Binder variants against a DinB-like domain-containing protein from Bacteroidota

Target sequence: MLPSPQSVANRINYLCDLLPDKFRLIPAEEFSFKPHPDKWSRKEILGHLLDSAANNHQRFVRGQLEDTPVIFYQQDNWVRVQAYQSANVALLISCWVSYNRHLAHVISQLTPENLKKQCRDKDGAAVTLAFLIEDYVQHLEHHLKQITDY

Starting minibinder: SDDDYDYALEEELRRLRDAVFYGNDAGESERQKRRRYRRSRRRIRLVRRELREAFPAEARELAEDFHQIEEKLSELERQ

The two are predicted to dock like this:
Amino acid sequence: MLPSPQSVANRINYLCDLLPDKFRLIPAEEFSFKPHPDKWSRKEILGHLLDSAANNHQRFVRGQLEDTPVIFYQQDNWVRVQAYQSANVALLISCWVSYNRHLAHVISQLTPENLKKQCRDKDGAAVTLAFLIEDYVQHLEHHLKQITDY
Amino acid sequence: SDDDYDYALEEELRRLRDAVFYGNDAGESERQKRRRYRRSRRRIRLVRRELREAFPAEARELAEDFHQIEEKLSELERQ
């Protein structure tokens, strides 16, 4: 059974309550550590989650307004050009919290009719907003667990 | 890593679930619908097999999801 918009929103808000203090405990050297030049640091993973929030913000809003909009982005290029390794950690954490609380609000307002509306990904596949809100949280937690245990 | 492969398989399950329960069949003939249902059934069974082989605990947790999707496909095929 698909999760409700409210349950998805509740999960996001719970993570926003729990994780900022855990992020602040990570030493700066560990946060910026790259295990391999081709792998993201924890700091870059947090930056990628800002990018994911931005892309899915478009999906949650435009999916309600347009007929099956095509919405995708170039993940590796976005991390590269935003130079998250040199970014202010406290600012990244604050941005991640505030943006995700807003997304939780947007998600919590979705109606059953709007949940059936669709977006297309880069491969042309149409997926519903119901799928996209669940997928957002699953992707979010997949990466959050690469940053810290919880 | 194994976490990425697990995530990829579970994402594919969620995409298949979405297509089966909420897919738009406007403009499809009955033959096109049945072909799509057969492809979906083959794909769900492949995902389940791959999860059982590599991630048996996750496969057990998702067993009801696999059942519900196959039951829905059977319902659609009977229409």

All structures and binding outcomes here are computer predictions, not measurements.

1. Q: In the starting binder, Arg14 forms a salt bridge with target Asp135 and rests against target Phe131, Glu134 and Gln138, while Arg17 pairs with target Glu134. Estimate whether changing arginine 14 to leucine and arginine 17 to valine improves, impairs or maintains binding. A: It likely impairs binding severely, and the start remains the working design. The mutant cannot be placed reliably on the target. Losing both positive charges beside acidic residues is a plausible cause.

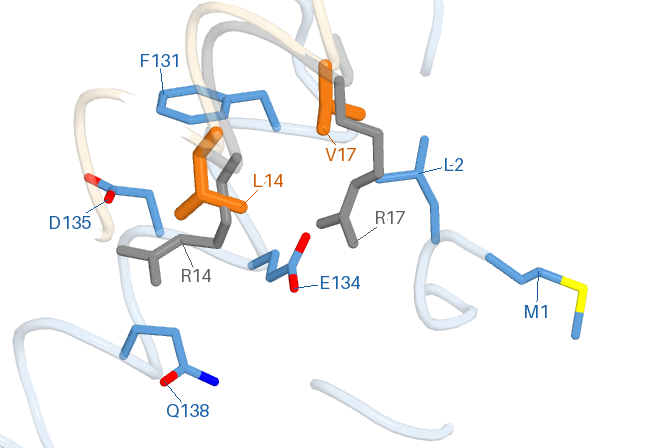
Arginine 14 to leucine and arginine 17 to valine are overlaid on the earlier pose near target Phe131, Glu134, Asp135 and Gln138, with old side chains gray, new ones orange and target residues blue. In every panel, a dashed line is a polar contact in that particular model; the discussion ignores those that don't recur across predictions.

2. Q: Binder Glu11, on the first helix, lies near the similarly charged target Asp135. What would you expect glutamate 11 to arginine to do to binding, if anything? A: It is predicted to strengthen binding greatly, and this mutant becomes the working design. Arg11 lies against target Asp135 and forms a salt bridge with it, probably turning repulsion into attraction. Binder Asp4 also gains a hydrogen bond to target Gln146, although binder Arg17 loses its salt bridge.

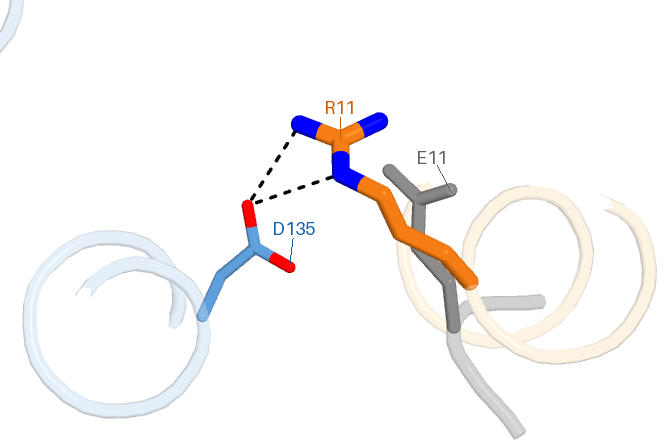
Glutamate 11 to arginine is shown beside target Asp135.

3. Q: Binder Ala19 grazes target Ala126, and binder Arg36, on the second helix, makes no lasting contact. Does changing alanine 19 to methionine and arginine 36 to valine strengthen binding? A: No, predicted binding stays about the same, and neither edit is kept. Met19 reaches target Ala125, apparently to little effect, and Val36 stays unengaged.

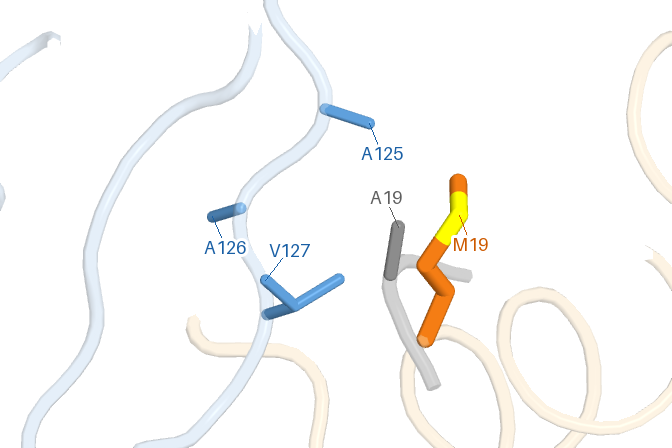
Alanine 19 to methionine is shown with target Ala125, Ala126 and Val127.

4. Q: Binder Arg15 leans on target Phe131, and Asn24, in a binder loop, brushes target Gln118. True or false: arginine 15 to tyrosine with asparagine 24 to threonine strengthens binding. A: False; modelled binding weakens, and the working design stands. Tyr15 touches target Ala125, Val127 and Phe131, while Thr24 has no stable partner. The added packing may not repay the loss of a positive charge near target Asp121 and Asp123, though the loop edit could also matter.

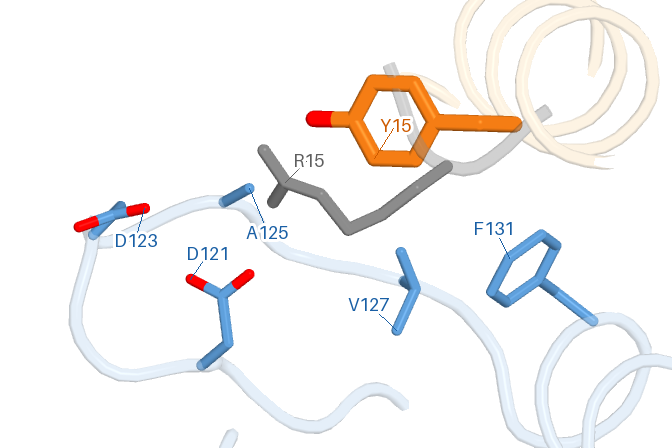
Arginine 15 to tyrosine is shown with target Asp121, Asp123, Ala125, Val127 and Phe131.

5. Q: Binder Tyr7 sits against target Gln138, His139 and His142, while binder Arg39 has no persistent contact. Do tyrosine 7 to arginine and arginine 39 to proline together weaken or strengthen the binder's grip? A: They weaken the predicted grip sharply and are dropped. No dependable bound arrangement emerges. Removing the aromatic ring may cost packing, and proline may disrupt the second helix; either could be responsible.

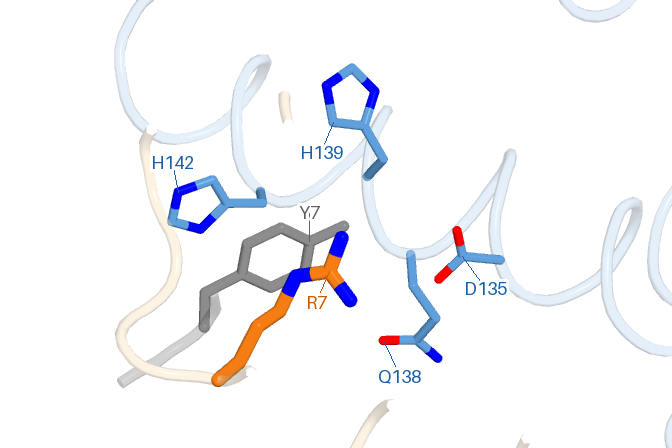
Tyrosine 7 to arginine is shown with target Asp135, Gln138, His139 and His142.

6. Q: Binder Asp4 hydrogen-bonds to target His142 and Gln146, and binder Arg15 contacts target Phe131. Estimate how aspartate 4 to leucine with arginine 15 to asparagine affects binding. A: The pair is expected to impair it greatly and is not kept. Leu4 loses hold of the target, while Asn15 still meets Phe131. Binder Glu10 also comes close to the like charge of target Glu134. The lost hydrogen bonds and less favorable charges may both contribute.

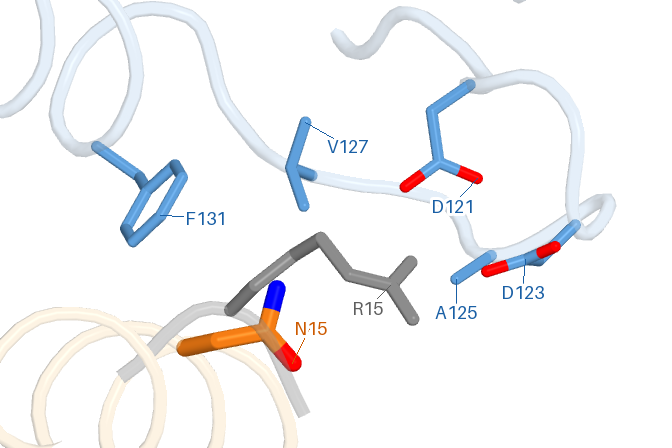
Arginine 15 to asparagine is shown with target Asp121, Asp123 and Phe131.

7. Q: Glu28, in a binder loop, has no stable contact with the target. What would you expect from glutamate 28 to leucine? A: Predicted binding hardly changes, so the working design keeps Glu28. Leu28 also finds no partner, which probably explains the indifference.

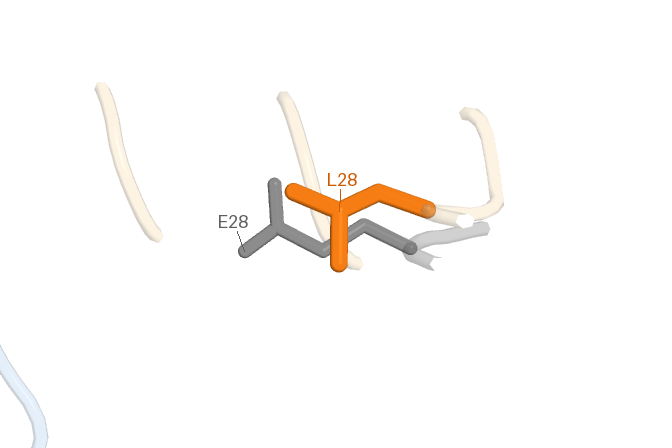
Glutamate 28 to leucine is shown with the old binder overlaid on the new pose.

8. Q: Binder loop residue Asp25 lightly touches target Arg120, and Ser40, on the binder's second helix, has no regular partner. Does changing aspartate 25 to valine and serine 40 to leucine strengthen binding? A: Yes, computed binding strengthens, and both edits enter the working design. Val25 skims target Arg120 and Ala126, and Leu40 skims target Ala125. Binder Arg11 gains contact with target His139, while binder Tyr7 and Arg14 lose some packing. Nonpolar groups may suit these alanines on the target's strand, but such faint contacts do not fully explain the gain.

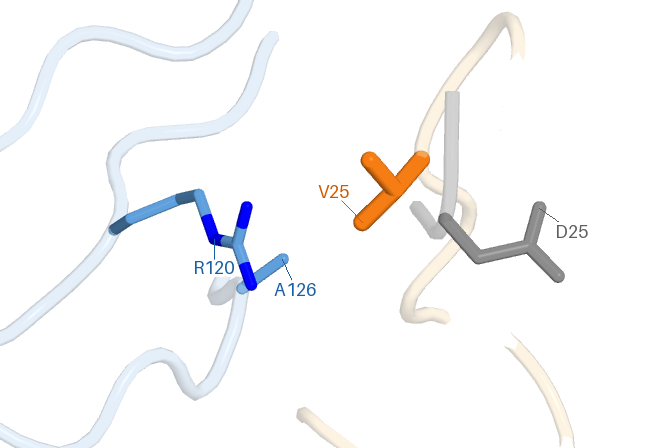
Aspartate 25 to valine is shown with target Arg120 and Ala126.

9. Q: Binder Arg11 forms a salt bridge with target Asp135 and lies against target His139, while binder Tyr22 grazes target Gln118 and Thr128. True or false: arginine 11 to lysine with tyrosine 22 to leucine strengthens binding. A: False; predicted binding is far weaker, and both edits are discarded. Lys11 keeps the bridge but trades His139 for target Phe131, and Leu22 rests on Thr128. The binder shifts, and its Arg15 loses a salt bridge to target Asp121. Charge alone may be insufficient at position 11, although Leu22 could share the blame.

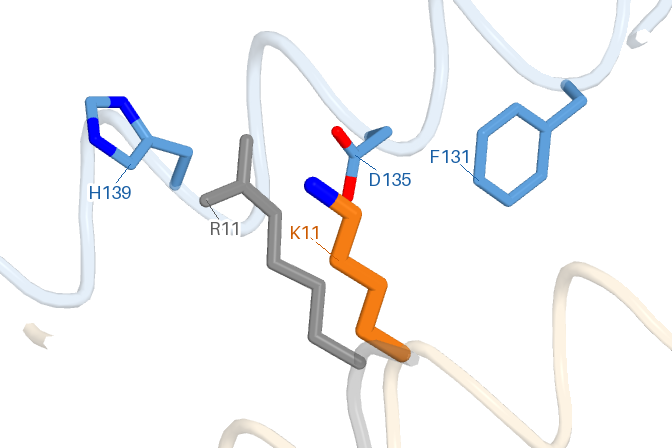
Arginine 11 to lysine is shown with target Phe131, Asp135 and His139.

10. Q: Binder Arg11 again starts against target Asp135 and His139, and binder Tyr22 beside target Gln118 and Thr128. Do arginine 11 to histidine and tyrosine 22 to phenylalanine weaken or strengthen the grip? A: They greatly weaken the modelled grip, so the working design is unchanged. His11 offers Asp135 only a hydrogen bond, while Phe22 keeps the same light contacts. Shorter and mostly uncharged, histidine is probably a poor substitute for arginine here.

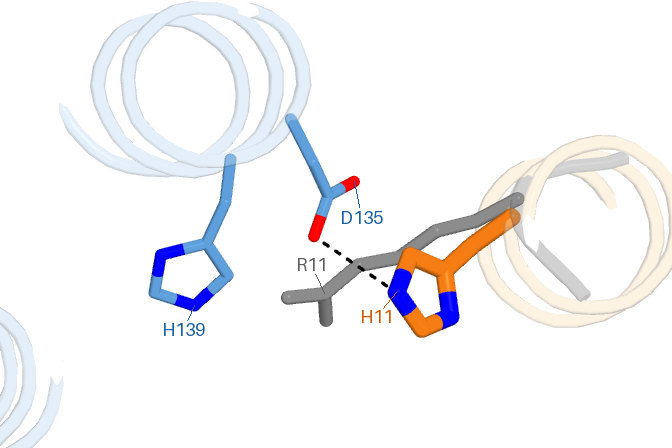
Arginine 11 to histidine is shown with target Asp135 and His139.

11. Q: Binder Arg14 hydrogen-bonds to target Gln138, and binder Leu40 just reaches target Ala125. Estimate whether arginine 14 to methionine with leucine 40 to glutamine improves, impairs or maintains binding. A: The pair is predicted to impair it heavily and is dropped. Met14 settles on target Phe131 without the hydrogen bond, Gln40 disengages, and binder Arg15 loses its bridge to target Asp121. Position 14 may need a polar tip, though the edits are not separated here.

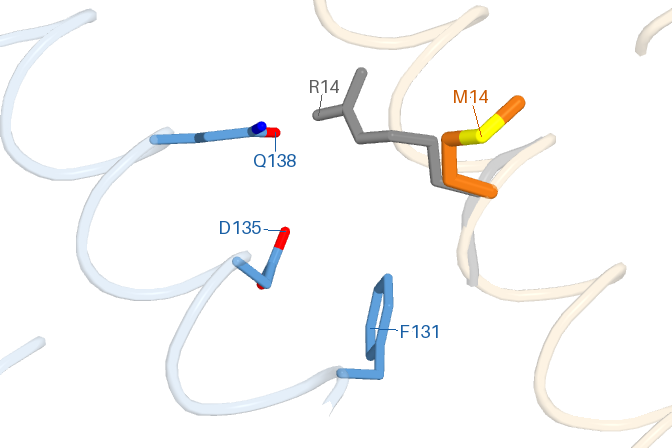
Arginine 14 to methionine is shown with target Phe131, Asp135 and Gln138.

12. Q: Binder Tyr5 makes no lasting contact, while binder Arg11 engages target Asp135 and His139. What would you expect tyrosine 5 to arginine with arginine 11 to lysine to do? A: Computed binding weakens greatly, and neither edit is kept. Arg5 finds no partner, and Lys11 pairs with Asp135 but misses His139. Both lysine mutants fare poorly, suggesting that arginine's reach and broad charged group matter, although lysine is not tested alone.

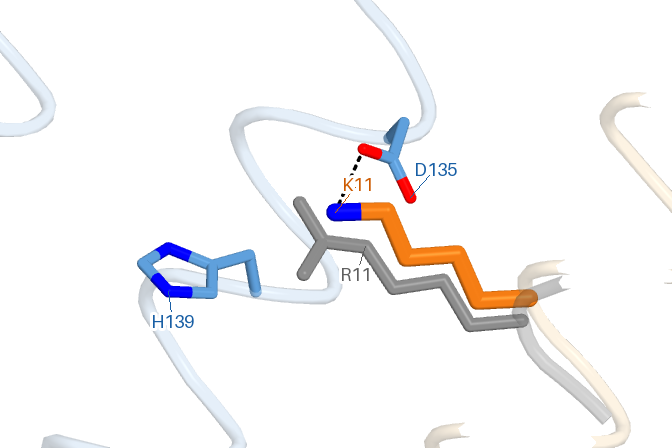
Arginine 11 to lysine is shown with target Asp135 and His139.

13. Q: On the binder's second helix, Arg36 brushes target Arg120 and Gly124, and Leu46 has no regular contact. Does changing arginine 36 to leucine and leucine 46 to arginine strengthen binding? A: Yes, predicted binding improves, and both edits join the working design. Leu36 fits against Gly124, while Arg46 stays unengaged. Binder Asp18 and Ala19 gain packing on target Val127 and Ala125 respectively, and binder Tyr22 gains a backbone hydrogen bond to target Gln118. Leucine may reach a surface that valine misses in mutant 3, but the credit belongs to the pair.

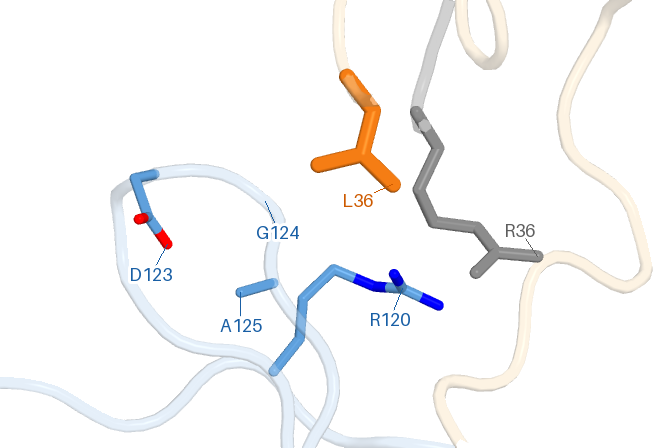
Arginine 36 to leucine is shown with target Arg120, Asp123, Gly124 and Ala125.

14. Q: Binder Glu28 now lightly touches target Arg120. True or false: glutamate 28 to leucine strengthens binding in this working design. A: False; modelled binding is much weaker, and Glu28 stays. Leu28 has no partner, and binder Arg11, Ala19 and Arg39 lose interactions with target His139, Ala125 and Asp123 respectively. The same edit is neutral in mutant 7, so glutamate may matter only once it lies near the positive Arg120.

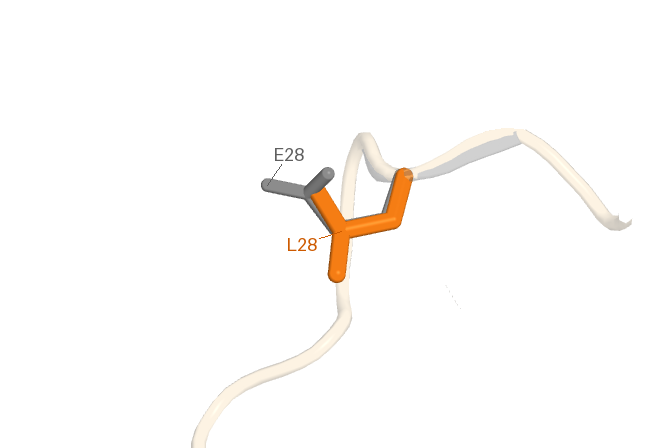
Glutamate 28 to leucine is shown with the previous binder superimposed on the new pose.

15. Q: Binder Arg14 hydrogen-bonds to target Gln138. Does arginine 14 to leucine alone weaken or strengthen the grip? A: It weakens the predicted grip greatly and is not kept. Leu14 contacts target Phe131, Glu134 and Asp135, but the binder shifts, and its Asp4, Arg11 and Asp18 lose contacts. As with methionine, nonpolar packing seems unable to replace a charged hydrogen-bond donor beside this acidic patch.

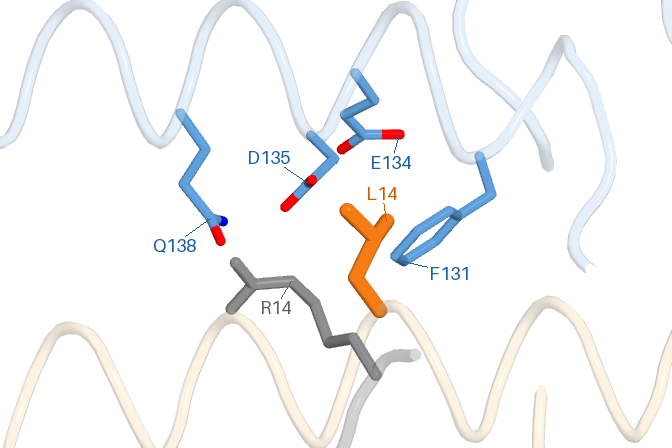
Arginine 14 to leucine is shown with target Phe131, Glu134, Asp135 and Gln138.

16. Q: Binder Tyr22 hydrogen-bonds through its backbone to target Gln118. Estimate whether tyrosine 22 to phenylalanine improves, impairs or maintains binding. A: It is expected to maintain binding, and the working design keeps tyrosine. Phe22 preserves the backbone bond and rests on target Thr128, while binder Ala19 loses its packing on target Ala125. The hydroxyl appears dispensable, which points to His11 as the likelier problem in mutant 10.

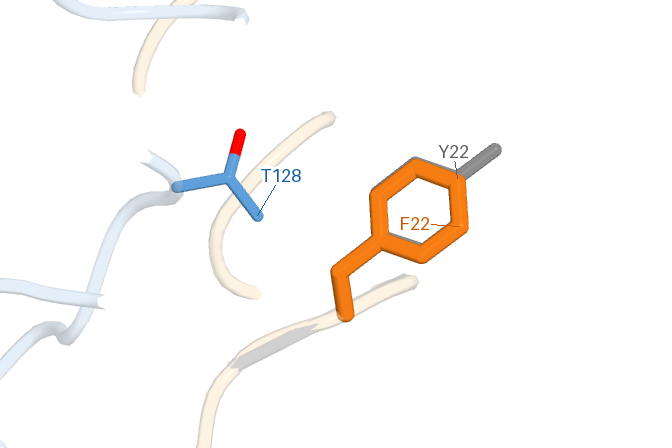
Tyrosine 22 to phenylalanine is shown beside target Thr128.

The best design overall is mutant 13, which carries Arg11, Val25, Leu36, Leu40 and Arg46 and is predicted to bind far better than the start.

Final sequence: SDDDYDYALERELRRLRDAVFYGNVAGESERQKRRLYRRLRRRIRRVRRELREAFPAEARELAEDFHQIEEKLSELERQ

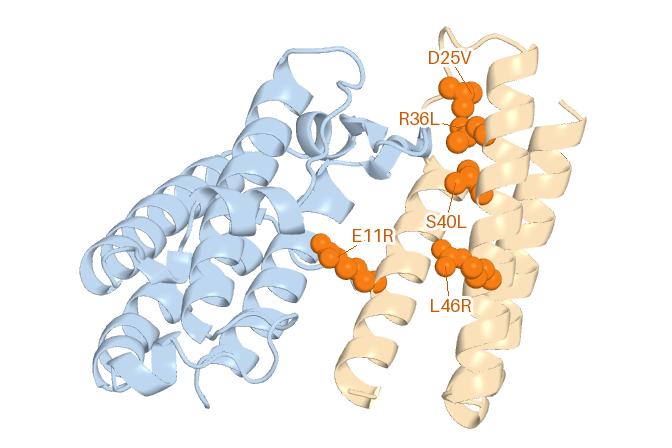
The final complex shows the target in pale blue and the binder in pale orange, with side chains that differ from the start as orange spheres.

The predictions favor a binder whose first helix presents arginines to the target's acidic surface: Arg11 for target Asp135 and His139, Arg14 for target Gln138, and Arg15 for target Asp121, Asp123 and Phe131. Single edits support the first two most directly. Paired edits also suggest keeping a hydrogen-bonding Asp4 and an aromatic Tyr7 near target His142. Binder Asp18, never varied, hydrogen-bonds to target Thr128.

Near the target's strands, the predictions favor nonpolar side chains at binder positions 25, 36 and 40, though none is tested alone. They also favor glutamate at 28 when it lies near target Arg120, and accept tyrosine or phenylalanine at 22. Binder Arg39 and Arg43 engage target Asp123 in the final model. The changes to avoid are an acid at binder position 11 and a nonpolar residue at 14, and probably also lysine or histidine at 11, an uncharged residue at 15 and proline within the second helix.